The target is a bacterial nucleotidyltransferase domain-containing protein.

Target sequence: MTRRIVAKINPKKIILFGSYAHGKPNKDSDIDLFIIKETTLSSSKRFGLVSDALYPRLIPMDFIIKTPGEIKKRLKGFDPFIKDIMTRGKVLYENK

Starting minibinder: MSRRRRRRRYERVSDRLRERLVSELRDLYARVLRIARERGDERILDEADSFRDRIEYIASKPSMSEEEFRREVEEAREAYAEWFKRYQ

All structures and binding outcomes here come from computation, and none has been measured.

What does R54H do? The binder's R54, on helix 3, packs against the target's F81. Computed binding stays about level, so the baseline is unchanged. Histidine also lies against F81, suggesting that this contact does not need arginine's length or charge.

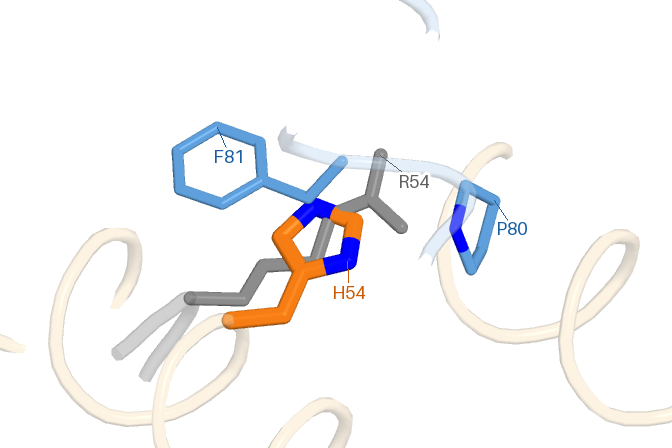
R54H beside the target's P80 and F81, with the old side chain gray, the new one orange and target residues blue. Dashes in these pictures mark polar contacts in a single prediction; a bond that most other predictions lack is treated as absent in the text.

How about E47M, on the same helix? The glutamate rests on the target's G77 and F78 and hydrogen-bonds to the F78 backbone. This mutation is expected to hurt and is dropped. The model cannot place the mutant with confidence, which leaves the cause unclear.

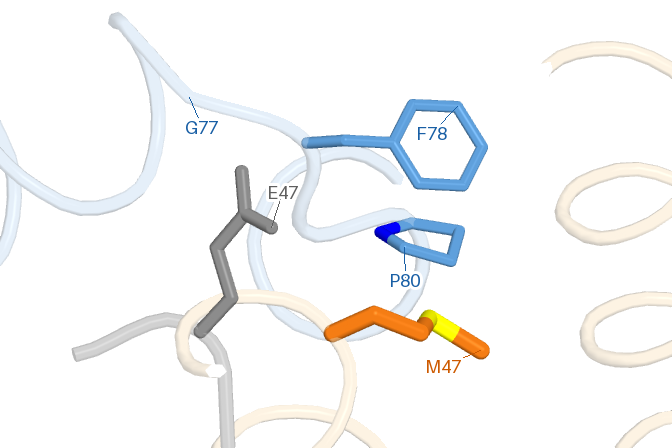
E47M with the target's G77, F78 and P80.

What happens with E82T? The binder's E82, on helix 4, also touches the target's F78. Predicted affinity hardly moves, and E82 stays. Threonine still reaches the ring, so the contact apparently needs no negative charge.

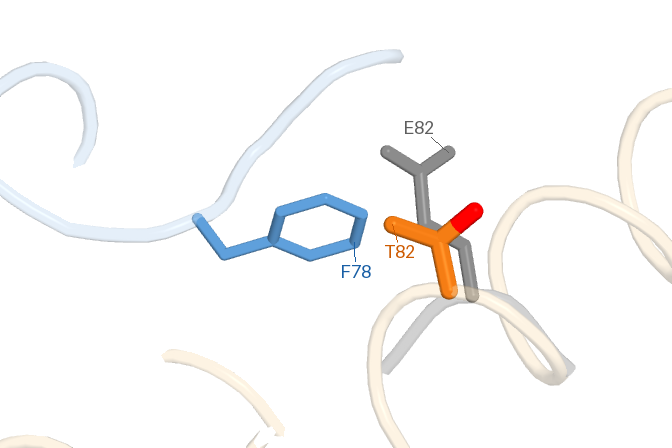
E82T next to the target's F78.

What about S63R, in the loop after helix 3? The serine hydrogen-bonds to the target's D30 and the backbone of D28. The mutant outperforms in silico and becomes the baseline. Arginine packs against D28 and forms a salt bridge with D30. A long, positive side chain probably suits this acidic target loop better than a short, neutral one.

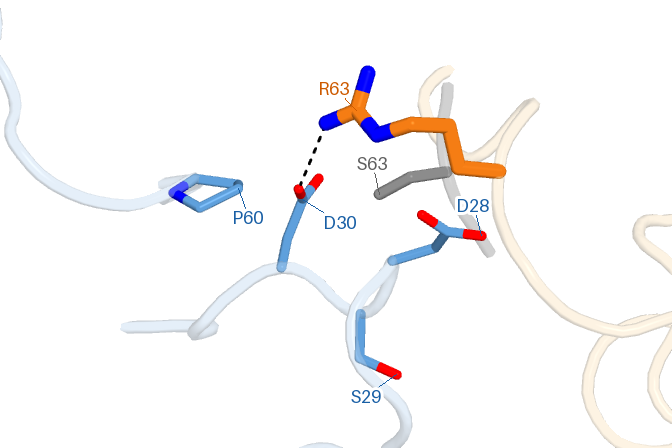
S63R with the target's D28, S29, D30 and P60.

How does S50G play out? This helix 3 serine sits against the target's D79 and hydrogen-bonds to it. Computed binding goes up, and the mutation is carried forward. Glycine only grazes the target's R74 and D79, and the salt bridge from binder D46 to target K73 disappears. However, the binder's R52 is no longer close to the like-charged R74. Removing the side chain may let the helix settle more comfortably.

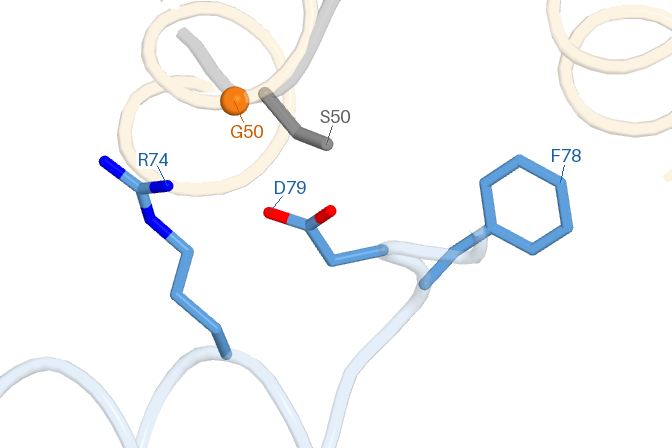
S50G near the target's R74, F78 and D79.

Does R8E make a difference? The arginine, on helix 1, has no lasting contact with the target. The prediction is essentially unchanged, and the baseline stands. Glutamate makes no steady contact either. Salt bridges appear from the binder's E42 and D46 to the target's K73, without evident benefit.

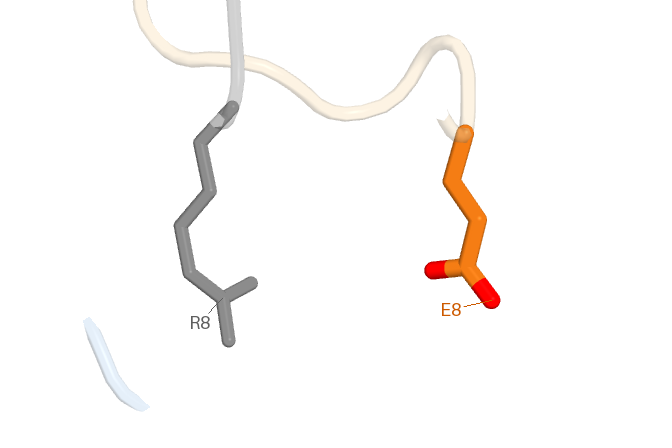
R8E, with the old binder laid onto the new pose and no target residue close enough to draw.

What does E47R bring? It reverses the charge of the binder glutamate that touches the target's G77 and F78 and bonds to the F78 backbone. The change is predicted to destabilize the complex severely and is discarded. No reliable binding arrangement emerges. A positive charge may be unwelcome near the target's K73 and R74, though that would not explain the methionine result.

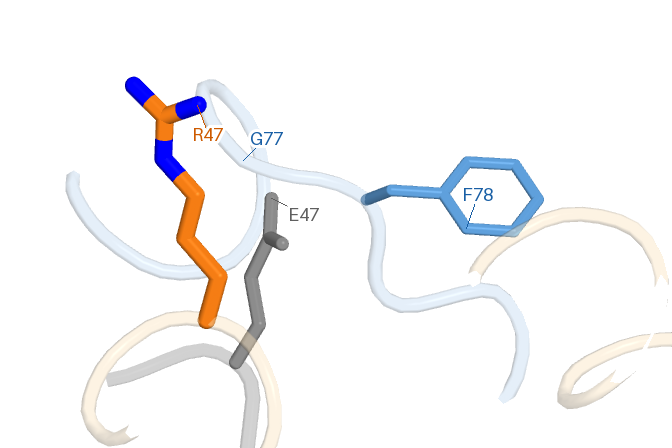
E47R with the target's G77 and F78.

How does the combination R12D/D49L/R63E/E68D fare? The binder's R12, D49 and E68 only brush the target's D28, R74 and S19, respectively, while R63 packs against D28 and bonds to its backbone. The set is expected to reduce affinity sharply, and none of it is kept.

On the binder, D12 has no steady partner, L49 still just brushes R74, and D68 reaches the target's G23 and K24. E63 gains a backbone hydrogen bond to the target's N26 but puts a negative charge beside D30. That repulsion is a plausible cause, although this step cannot separate the mutations.

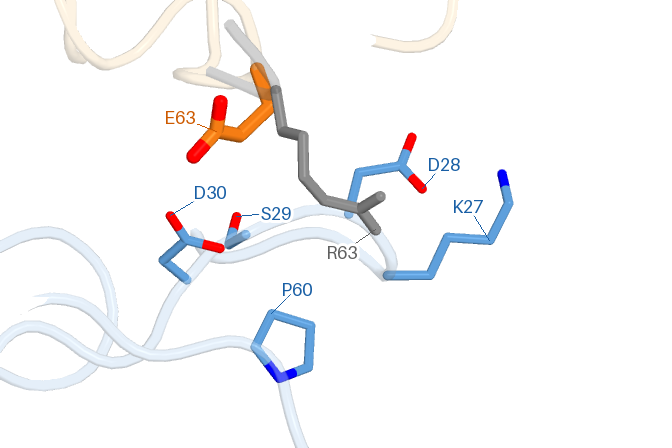
R63E with the target's K27, D28, S29, D30 and P60.

What comes of A79D? The binder's A79, on helix 4, lies against the target's F78. The variant performs about as well as the baseline in silico, so alanine stays. Aspartate packs against the target's P80 instead, apparently an even trade.

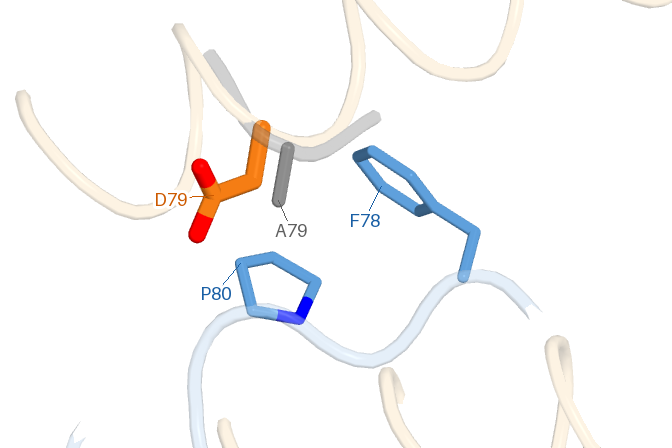
The binder's A79D beside the target's F78 and P80.

And Y57W? This helix 3 tyrosine packs against the target's F17 and F81 and hydrogen-bonds to D32. The swap is expected to enhance affinity and joins the baseline. Tryptophan preserves those contacts and also packs against D32, while the binder's E68 gains a hydrogen bond to the target's S19 and D46 regains its bridge to K73. The larger ring likely covers more of the aromatic patch while still offering D32 a hydrogen-bond donor.

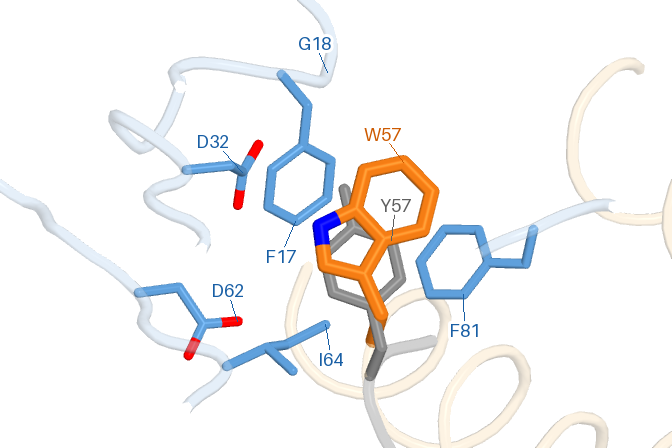
Y57W among the target's F17, G18, D32, D62, I64 and F81.

What is the effect of R54F? The binder's arginine here still leans on the target's F81. Phenylalanine is predicted to stabilize the complex, giving a new baseline. It meets the same partner, and a fully nonpolar ring probably matches F81 better than arginine or the more polar histidine does. Contacts shift elsewhere too: the binder's R63 bridges to D30 again and A79 packs against P80, while F51 and E82 leave the target's F78.

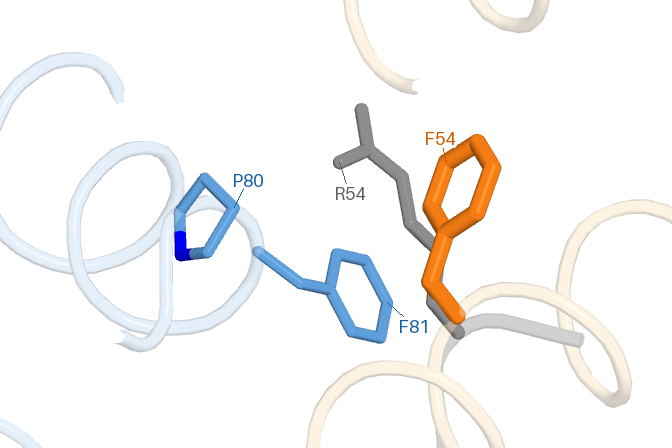
R54F with the target's P80 and F81.

Where does Y80F lead? The binder's Y80, on helix 4, packs against the target's F78 and P80. Computed binding goes down steeply, so tyrosine is retained. The mutant has no dependable modelled position on the target. Only a hydroxyl has been removed, and it had no evident hydrogen bond to the target, so the contacts do not explain the loss.

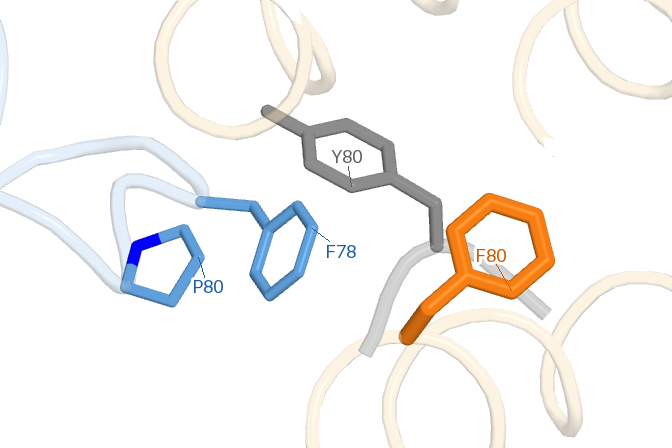
The binder's Y80F beside the target's F78 and P80.

How does the binder respond to D46S? Its D46, on helix 3, packs against the target's K73 and forms a salt bridge with it. The change is expected to have little effect and is not adopted. Serine only skims K73 and R74, which suggests that the salt bridge contributes little.

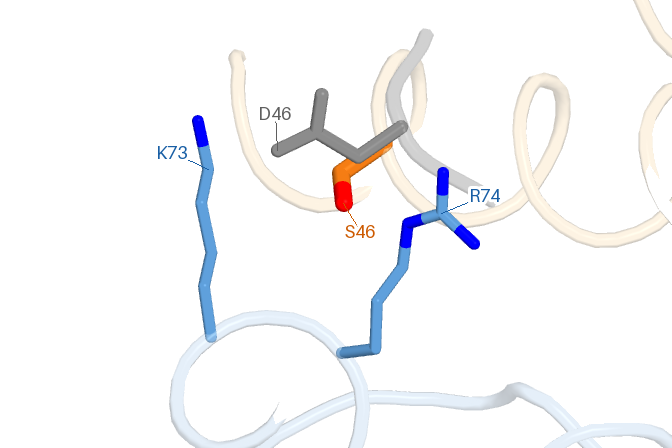
D46S with the target's K73 and R74.

What about shortening the neighboring acid with E47D? The binder's E47 now packs against the target's F78 and bonds to its backbone. Computed binding holds steady, as does the baseline. Aspartate makes both contacts, so the extra length seems unnecessary.

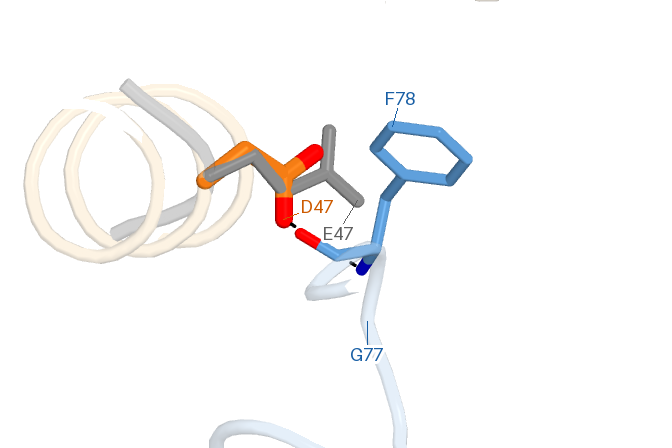
E47D alongside the target's G77 and F78.

What do F54D/E68Q/E75V/R86L do together? The binder's F54 packs against the target's F81, and E68 hydrogen-bonds to S19 and the K24 backbone. Further along helix 4, E75 brushes the target's R88 and R86 rests on F78. This design underperforms by a wide margin in silico and is set aside.

The binder's D54 still touches F81, but now with a charged group. Q68 packs against S19 and G23 without the hydrogen bonds, V75 has no steady contact, and L86 scarcely reaches F78. Losing the ring at 54 and the bonds at 68 could both matter, but neither is tested alone.

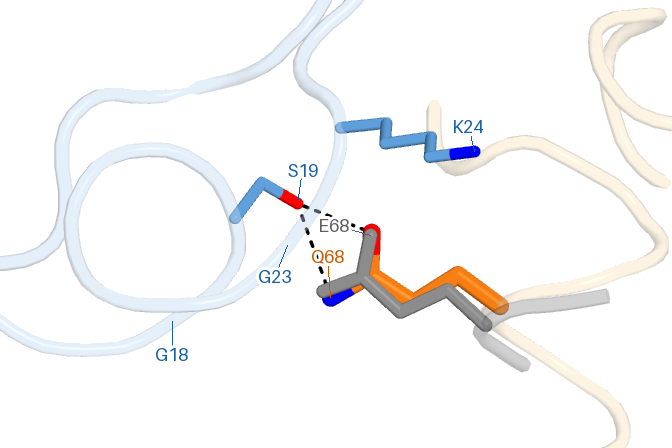
E68Q with the target's G18, S19, G23 and K24.

How does E47I compare? It replaces the binder glutamate that touches the target's F78 and bonds to its backbone. Predicted affinity is about the same, and the baseline is kept. Isoleucine packs against F78 without the hydrogen bond, so an acid is apparently not essential. Methionine and arginine may have been too long and flexible, although they were tried on earlier baselines.

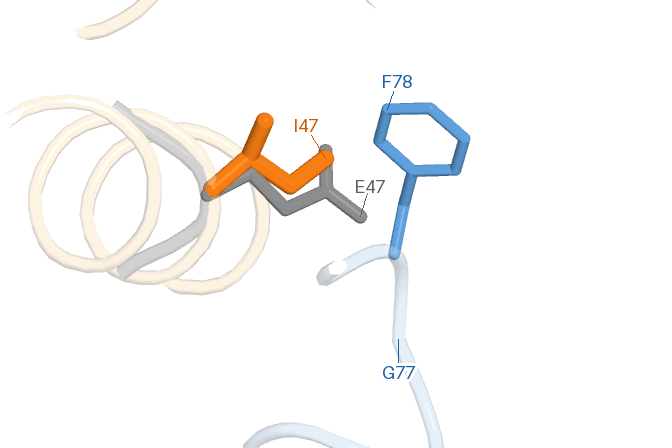
E47I with the target's G77 and F78.

What happens with D46I/E47D/F69Y/F84L? The binder's D46 bridges to the target's K73, and E47 touches F78 and bonds to its backbone. F69 and F84, on helix 4, have no steady target contact. The combination is expected to help and becomes the baseline.

I46 packs against the target's R74, plausibly along its nonpolar stem, and D47 preserves the F78 contacts. Y69 and L84 make no steady target contact, but could affect how the binder's helices pack. E47D alone was neutral, so the predicted gain probably involves the other mutations, though none can be singled out.

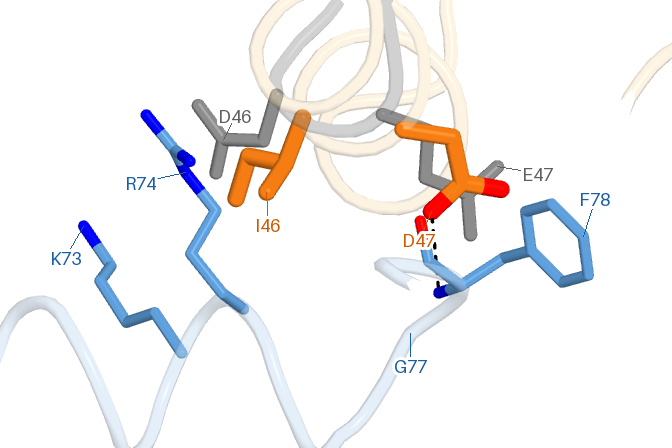
E47D and D46I with the target's K73, R74, G77 and F78.

This design is the best overall. It carries D46I/E47D/S50G/R54F/Y57W/S63R/F69Y/F84L, has a confidently modelled interface, and is predicted to bind far better than the starting minibinder.

Final sequence: MSRRRRRRRYERVSDRLRERLVSELRDLYARVLRIARERGDERILIDADGFRDFIEWIASKPRMSEEEYRREVEEAREAYAEWLKRYQ

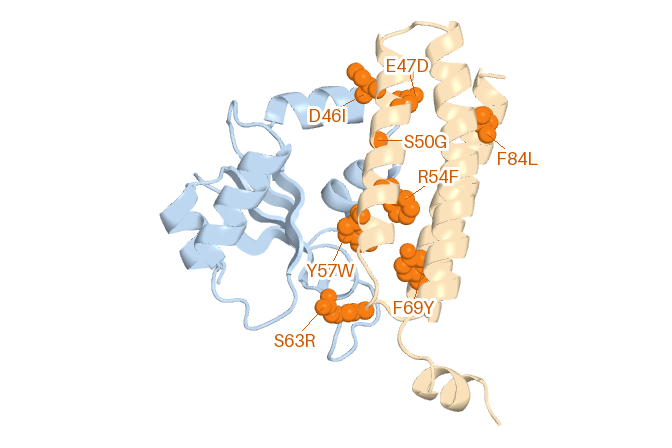
The final complex, with the target pale blue, the binder pale orange and side chains that differ from the start shown as orange spheres.

For this target, the predictions favor aromatic side chains on helix 3: phenylalanine at 54 against the target's F81, and tryptophan at 57 against F17 and F81, with a hydrogen bond to D32. The target's F78 and P80 are covered from helix 4, where A79 and Y80 touch both and W83 touches F78. Position 80 favors tyrosine specifically. Glycine is preferred to serine at 50, while 47 accepts glutamate, aspartate or isoleucine, and 46 can do without its salt bridge.

Around that core, the modelled complex pairs opposite charges. The binder's R12, K61 and R63 face the acidic patch formed by the target's D28, D30, D32 and D62, and the binder's D53 bridges to the target's K66 and R74. Binder S60 and E68 add hydrogen bonds to target D62 and S19. Of these positions, only 63 was changed on its own, and it favors arginine over serine.

The predictions argue against methionine or arginine at 47 and phenylalanine at 80. Acids at 54 and 63 also look best avoided, although that evidence comes only from combined mutations.